# An antibody Fv against a Burkholderia acyl carrier protein

The starting design is an antibody Fv that sits across a short loop and the neighbouring helices of an acyl carrier protein from the Burkholderia cepacia complex. All structures and binding effects described here are inferred by computation, and none is observed.

Target sequence: MQPVTDHEPADQTRTALEGQIITALAGILDCDAETLSPIGRFDELGLDSLTSFRFAARLEEQLGTAIDVEWLYDYPTPGDLAAFLCTQC

Starting design: VH: QVQLQQSGPELVRPGVSVKISCKGSGYTFTDHLMHWVKQSHAESLEWIGVIFPDTSLRNYNQKFKDKATMTVDISSSTAYLELARLTSEDSAIYYCARQMDEGLALAYWGQGTLVTVSS VL: DIVMTQTPKFLLVSAGDKVTITCKASQSISNYLTWYQQKPGQSPKLLIYYASNRYTGVPDRFTGSGYGTDFTFTISTVQAEDLAVYFCQQTYNFRRTFGGGTKVEIK

Backbone model:
Amino acid sequence: MQPVTDHEPADQTRTALEGQIITALAGILDCDAETLSPIGRFDELGLDSLTSFRFAARLEEQLGTAIDVEWLYDYPTPGDLAAFLCTQC
Amino acid sequence: QVQLQQSGPELVRPGVSVKISCKGSGYTFTDHLMHWVKQSHAESLEWIGVIFPDTSLRNYNQKFKDKATMTVDISSSTAYLELARLTSEDSAIYYCARQMDEGLALAYWGQGTLVTVSS
Amino acid sequence: DIVMTQTPKFLLVSAGDKVTITCKASQSISNYLTWYQQKPGQSPKLLIYYASNRYTGVPDRFTGSGYGTDFTFTISTVQAEDLAVYFCQQTYNFRRTFGGGTKVEIK
Repeated sequence: MQPVTDHEPADQTRTALEGQIITALAGILDCDAETLSPIGRFDELGLDSLTSFRFAARLEEQLGTAIDVEWLYDYPTPGDLAAFLCTQC
Repeated sequence: QVQLQQSGPELVRPGVSVKISCKGSGYTFTDHLMHWVKQSHAESLEWIGVIFPDTSLRNYNQKFKDKATMTVDISSSTAYLELARLTSEDSAIYYCARQMDEGLALAYWGQGTLVTVSS
Repeated sequence: DIVMTQTPKFLLVSAGDKVTITCKASQSISNYLTWYQQKPGQSPKLLIYYASNRYTGVPDRFTGSGYGTDFTFTISTVQAEDLAVYFCQQTYNFRRTFGGGTKVEIK
């Protein structure tokens, strides 16, 4: 039985954003999304300055909101970034 | 060319609900987010929220969280905004809008739907 | 919320005048500032995105500048068809907010 919701709770919105971040990250890194973790740090996965700008631009397009590249360092995991973005709703 | 066509004006009584439609054409509907904006008067624009048509993920302005419900019908390329428990403060023009390609600005706007809540 | 304070609220100018509109954000929004034009009876129209980039088809007389908190929109030589309300909008935060608008009238 699946729950039916018209308005998602904040935790479900965060989880959905987290998944979108992981999907975009997998595309940038050219790997399977299933190998990525919401607690894996962006800098430890090998994002350099150029790929960080590309990742932020990809996320901006996909999520429809600003992704300042600085946030990848302030909120350095998919989980951290998703939680931050949720505070902006 | 991208076009957003909205449903016509609504004159309604307080306490009821209204559902506004926005049909997108000239682009792949599931590839682009749909935004909703309220204009209460000539100098008052408010962002209501965004819906991701592919996933139906919805992100609302907290001010409208208990007032507005956004949905989509992918098969007809149509987005919907439902407004609940209408009061005179809900009288406004409501727009759907789509982002520009490769940017966050709203480049494509519907013609607007006037909602008038009778006193 | 990021509050966008737009000034002035009203301008009455002559054709050929320079129009300057200011938008101030309550916190830094980097360059995530957008300008719209809304002519009477029409939907808003995108003019400037990312503070200074003109959207396709927007005439050169419309320019934008700024970074951080202070942004400026300019019409170098206003024309009769520029009668409109102009709005800024920040897109730095998911909850996008608009300035209060500037009504420009041509005498």

Numbering is sequential along each chain and follows no antibody scheme. Binder residues are marked VH or VL, and unmarked residues belong to the target.

VH Leu104, in CDR-H3, lies against Glu60 and the loop from Gly64 to Ala66. VL Tyr32 and VL Tyr50 hydrogen-bond to Glu60, while CDR-H2 touches Ala16, Gln20, Leu63 and Cys89. CDR-L3 reaches from Asp68 and Trp71 to the C-terminus, with VL Phe94 resting among Leu17, Thr65, Leu85 and Gln88.

## The third CDRs

The first variant has tyrosine in place of VH Leu104 and lysine in place of both VL Phe94 and VL Arg96; predicted affinity falls sharply relative to the starting design. No reliable pose emerges. All three original residues contact the Gly64 loop, and a charged lysine plausibly suits the leucine-lined site of VL Phe94 poorly, but the effects cannot be separated.

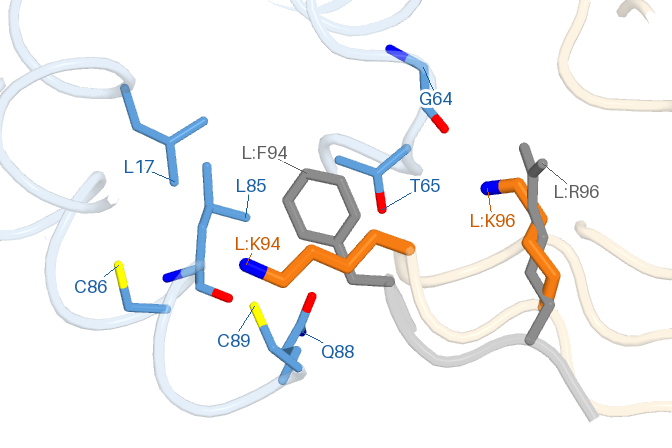
Lysines at VL 94 and 96, overlaid on the earlier pose near Leu17, Gly64, Thr65 and Gln88, with old side chains gray, new ones orange and target residues blue. Throughout, dashed lines are the polar contacts of just the one model drawn; the description keeps to bonds found in a majority of the models.

Introduced into the binder, leucine in place of VL Tyr92 gives a predicted affinity that is roughly conserved. The tyrosine's hydrogen bond to Asp68 and packing on Trp71 give way to a backbone hydrogen bond with Ala66. The pose shifts, loosening contacts with Ala16, Leu17 and Gln88 while VH His32 and VH Gln99 gain hydrogen bonds around Glu60 and Glu61. Gains and losses appear to cancel, and the starting design is kept.

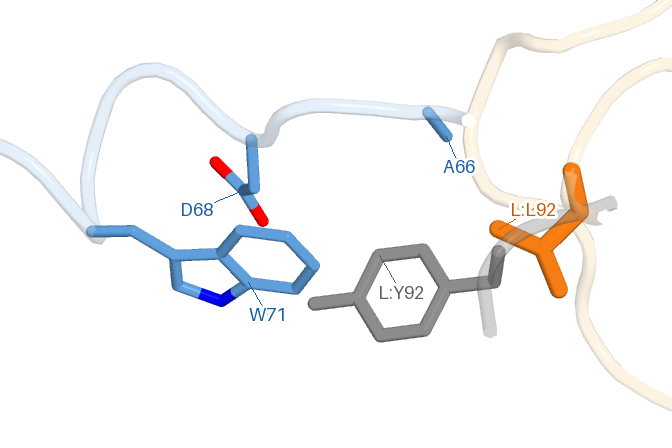
Leucine in place of VL Tyr92, with Ala66, Asp68 and Trp71.

## Around Leu63 and the Gly64 loop

The combination of glutamine in place of VH His35, asparagine in place of VH Phe52 and lysine in place of VH Glu102 is predicted to strengthen the interaction. VH 35 only grazes Gly64 before and after, and VH 102 makes no lasting contact. VH Asn52 gives up the ring's packing on Gln20 and Leu63, although VH Leu33 now meets Leu63. Lysine might suit this acidic target better than glutamate, but the contacts do not explain the gain. All three substitutions are carried forward.

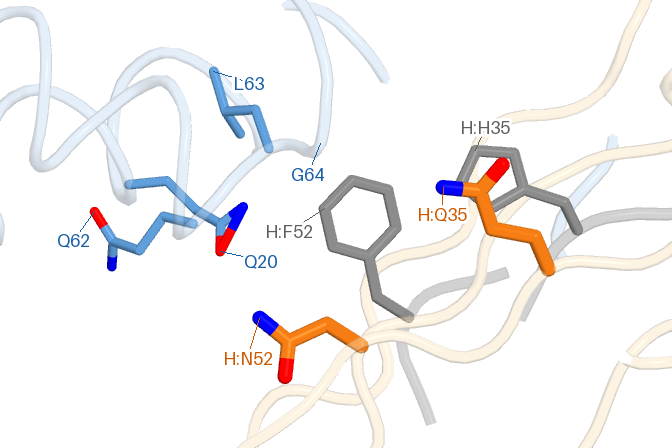
Asparagine at VH 52 and glutamine at VH 35, with Gln20, Gln62, Leu63 and Gly64.

Should histidine in place of VH Gln35, glycine in place of VH Ser56 and proline in place of VH Leu104 be adopted, the target is expected to be held far more weakly. The complex cannot be placed with confidence. Of the replaced residues, only VH Leu104 packs substantially on the target, and proline both shortens its reach and constrains the backbone, making this the likeliest cause.

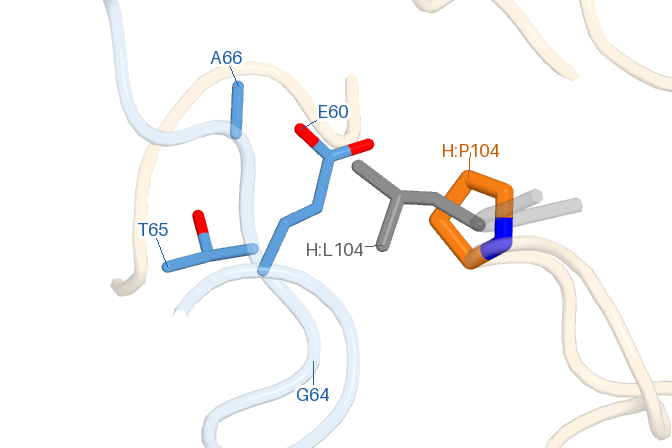
Proline in place of VH Leu104, with Glu60, Gly64, Thr65 and Ala66.

Between the best design so far and a variant with phenylalanine in place of VH Leu33, isoleucine in place of VL Tyr50 and lysine in place of VL Arg95, the better predicted binder is the former, by a wide margin. The variant has no dependable pose. A ring may crowd Gln62 and Leu63, where the leucine packs, and isoleucine cannot hydrogen-bond to Glu60, though VL Tyr50 only brushes it at this stage. VL Arg95 binds Gln88 through backbone atoms that lysine also has.

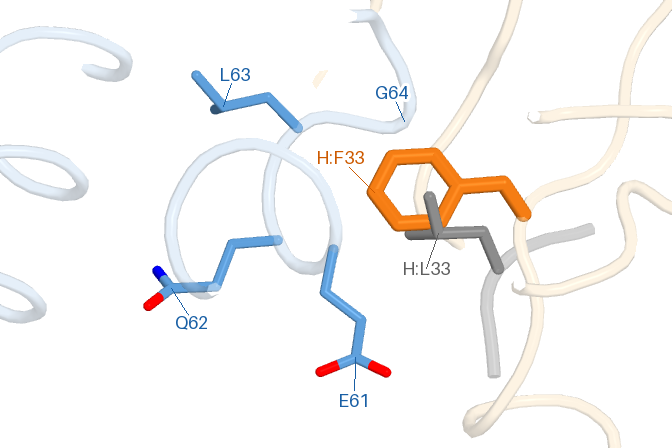
Phenylalanine in place of VH Leu33, with Glu61, Gln62, Leu63 and Gly64.

Incorporating proline in place of VH Leu104, arginine in place of VL Tyr32 and glycine in place of VL Asn93 is predicted to reduce affinity greatly. The binding mode becomes uncertain. VH Leu104 and VL Tyr32 both cover Glu60 and Ala66, and VL Asn93 rests on Gln88. Arginine could in principle pair with Glu60, but it lacks the ring's broad packing face.

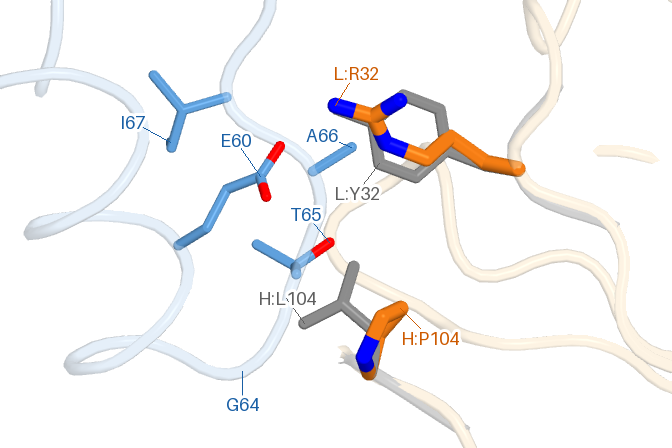
Proline at VH 104 and arginine at VL 32, overlaid on the earlier pose beside Glu60 and Gly64 to Ile67.

With phenylalanine in place of VL Arg96 alone, predicted affinity drops far below that of the best design so far. No convincing pose remains. The arginine hydrogen-bonds to the backbone of Gly64, which a phenyl ring cannot do, so this polar contact probably helps anchor the loop.

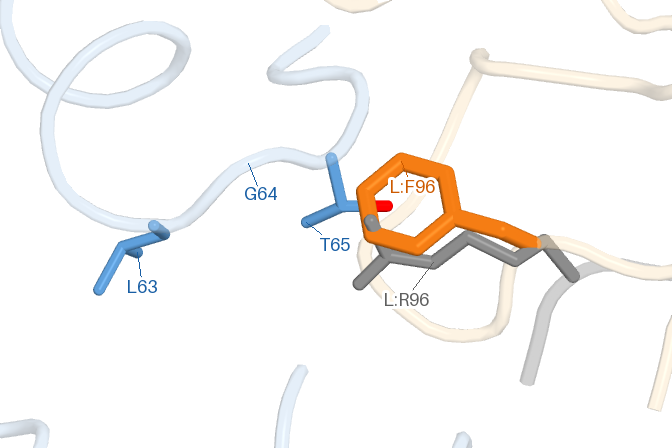
Phenylalanine in place of VL Arg96, overlaid on the earlier pose beside Leu63, Gly64 and Thr65.

## The Leu17 helix and the flanks of the loop

Phenylalanine in place of VH Leu57 gives an improved predicted affinity. The leucine packs on Ala16 and Gln20, whereas the ring keeps both and also reaches Leu17 and Leu63. It appears to cover more of the nonpolar surface where two helices meet, and the substitution is retained.

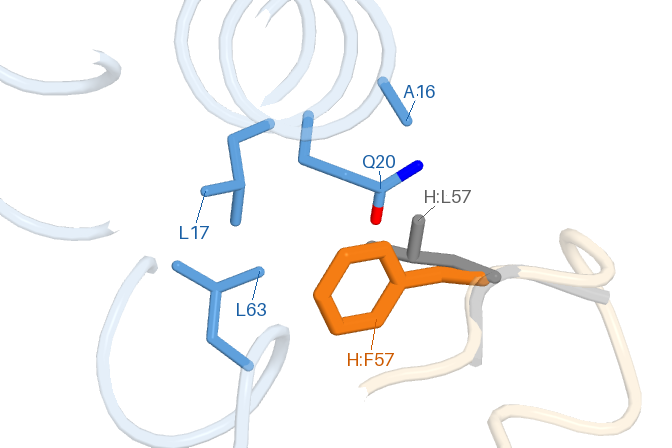
Phenylalanine in place of VH Leu57, with Ala16, Leu17, Gln20 and Leu63.

Together, aspartate in place of VH Ser56, isoleucine in place of VL Thr91 and asparagine in place of VL Tyr92 weaken the modelled interaction. VL 91 loses its backbone hydrogen bond with Ala66, and VL Asn92 reaches neither Asp68 nor Trp71. VH 56 stays out of contact, while VH framework contacts near the target's N-terminus rearrange. Since leucine is tolerated at VL 92, loss of the tyrosine may not be the whole explanation.

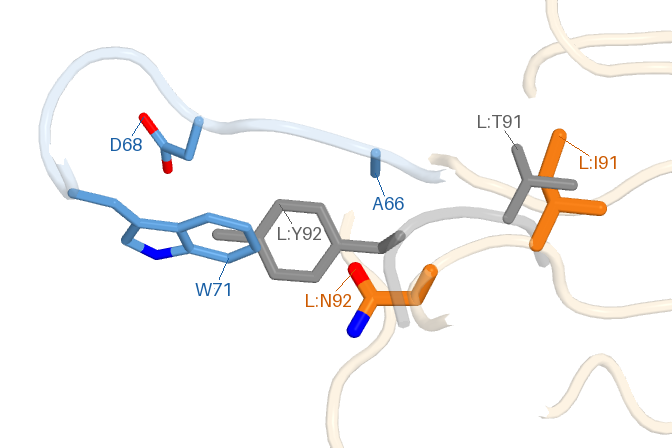
Asparagine at VL 92 and isoleucine at VL 91, with Ala66, Asp68 and Trp71.

With glutamine in place of VH Leu33, the target is expected to be held much more weakly. The leucine packs on Gln62; the glutamine hydrogen-bonds to that residue's backbone and touches Leu63. Elsewhere, VH Leu104 trades Ala66 for Glu60, VL gains hydrogen bonds, and the VH framework loses those to His7. These exchanges do not clearly explain so large a loss, though burying a polar amide may cost more than its hydrogen bond returns.

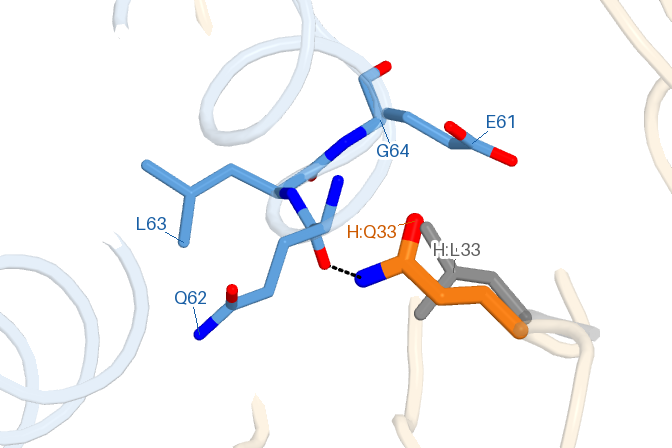
Glutamine in place of VH Leu33, with Glu61, Gln62, Leu63 and Gly64.

A variant with leucine in place of VH Ser56, glutamine in place of VH Leu104 and asparagine in place of VL Tyr32 is a far poorer predicted binder than the best design so far. Its pose is unresolved. VH Ser56 has no steady contact to lose, so suspicion falls on the two amides, which replace the leucine and ring that cover Ala66 and its surroundings.

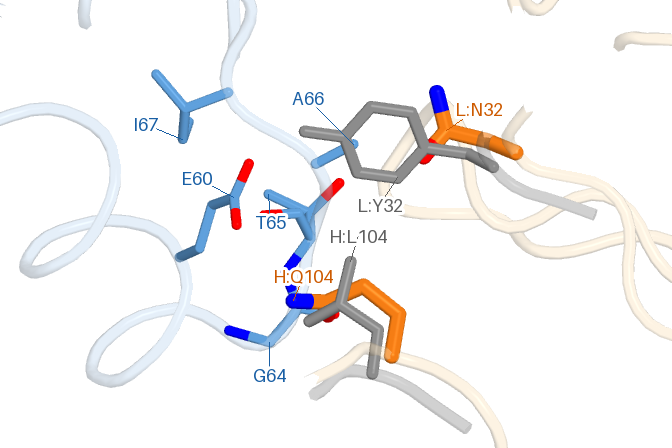
Glutamine at VH 104 and asparagine at VL 32, with Glu60 and Gly64 to Ile67.

## Between Leu17 and the C-terminus

Incorporating tyrosine in place of VL Phe94 is predicted to boost affinity. The residue still packs on Leu63, Thr65 and Gln88 and keeps its backbone hydrogen bonds to the latter two, while the new hydroxyl bonds to the backbone of Leu63. That bond seems to outweigh the ring's lost contact with Leu17 and that of VH Phe57 with Leu63. The tyrosine is carried forward.

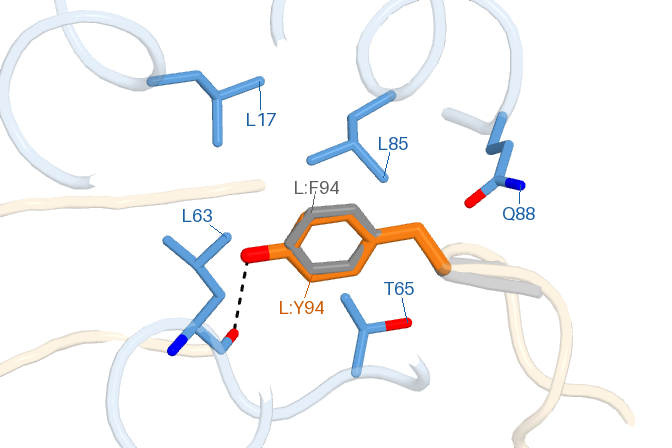
Tyrosine in place of VL Phe94, with Leu17, Leu63, Thr65, Leu85 and Gln88.

The next variant has histidine in place of VH Gln35, phenylalanine in place of VH Arg58 and isoleucine in place of VH Asn59; predicted affinity increases. Whereas the asparagine only skims Thr13 and Cys89, the isoleucine packs on Leu17 and Cys89. VH Phe57 regains Leu63, and VL Tyr94 now meets Leu17 and Leu85. VH 35 still grazes Gly64 and VH 58 has no stable contact, so isoleucine is the probable, though unisolated, contributor. All three substitutions are kept.

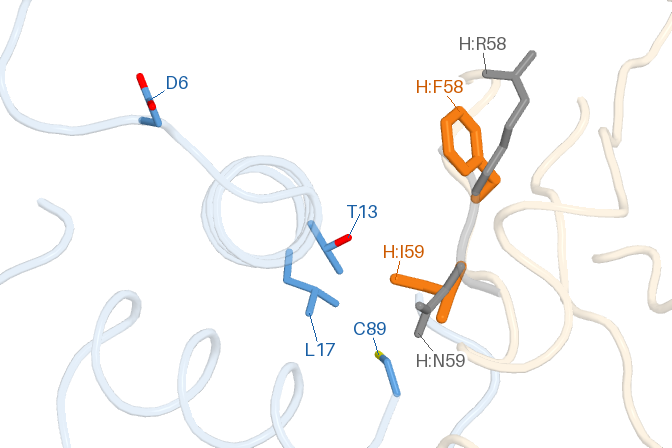
Isoleucine at VH 59 and phenylalanine at VH 58, with Asp6, Thr13, Leu17 and Cys89.

Introduced together, glycine in place of VH Phe57, arginine in place of VL Tyr32 and phenylalanine in place of VL Tyr94 severely compromise predicted affinity. No trustworthy pose is found. Phenylalanine at VL 94 forfeits the bond to Leu63 but supports binding in earlier models, so removal of the rings over Leu17 and Glu60 probably matters more.

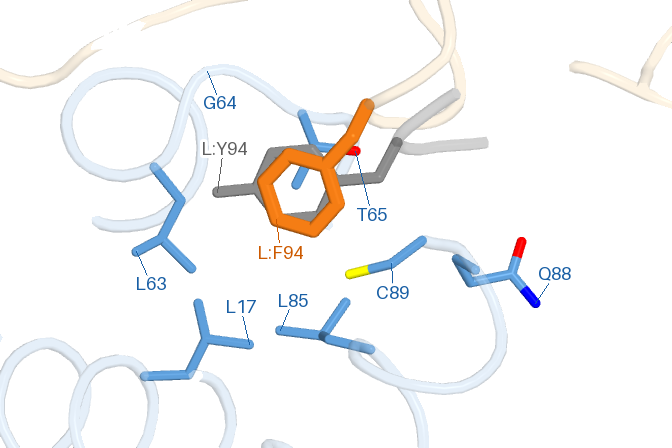
Phenylalanine in place of VL Tyr94, with Leu17, Leu63, Thr65, Leu85 and Gln88.

Aspartate in place of VL Tyr32, phenylalanine in place of VL Tyr92 and glycine in place of VL Arg95 greatly weaken the modelled interaction. VL Asp32 loses the hydrogen bond to Glu60 and may repel it. VL Phe92 keeps Trp71 but cannot bond to Asp68, and VL Gly95 releases Gln88 and Cys89. The pose shifts, drawing VH Ile59 and VL Tyr94 off Leu17.

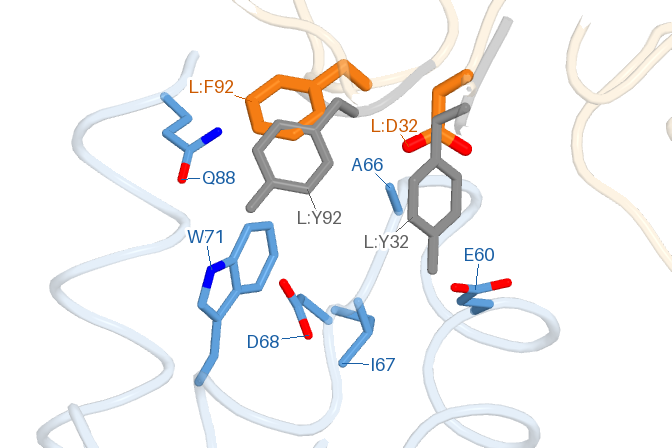
Phenylalanine at VL 92 and aspartate at VL 32, with Glu60, Ala66, Asp68 and Trp71.

## The interface as a whole

The best design overall carries VH Asn52, Phe57, Phe58, Ile59 and Lys102 with VL Tyr94, and VH 35 is back to histidine. Its interface is confidently modelled, and its predicted binding far exceeds that of the start.

Final design: VH: QVQLQQSGPELVRPGVSVKISCKGSGYTFTDHLMHWVKQSHAESLEWIGVINPDTSFFIYNQKFKDKATMTVDISSSTAYLELARLTSEDSAIYYCARQMDKGLALAYWGQGTLVTVSS VL: DIVMTQTPKFLLVSAGDKVTITCKASQSISNYLTWYQQKPGQSPKLLIYYASNRYTGVPDRFTGSGYGTDFTFTISTVQAEDLAVYFCQQTYNYRRTFGGGTKVEIK

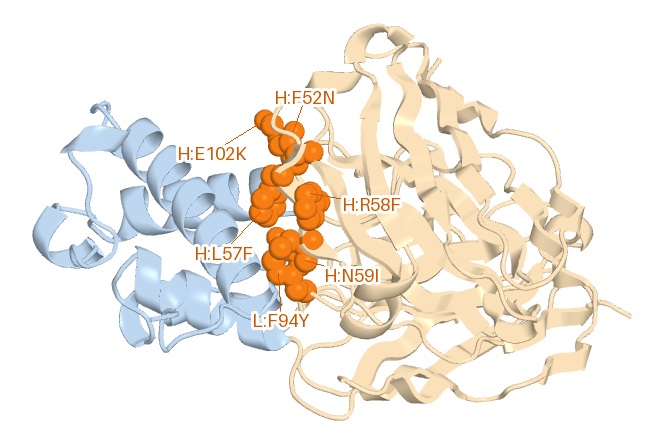
The final complex, with the target pale blue, the binder pale orange and side chains that differ from the start as orange spheres.

The predictions favor generous nonpolar cover around Leu17 and Leu63: phenylalanine at VH 57, probably isoleucine at VH 59, and tyrosine at VL 94, which both packs and hydrogen-bonds to the target backbone. They also favor keeping arginine at VL 96 for Gly64 and leucine at VH 33 beside Gln62. Leucine at VH 104, tyrosines at VL 32 and 50 facing Glu60, and arginine at VL 95 by the C-terminus appear worth preserving, although they are altered only in combinations. VL 92 accepts tyrosine or leucine.

The predictions disfavor phenylalanine at VL 96 and glutamine at VH 33. Less directly, they argue against proline, glutamine or tyrosine at VH 104, and against trading the interface rings at VL 32, VL 94 and VH 57 for small or charged side chains.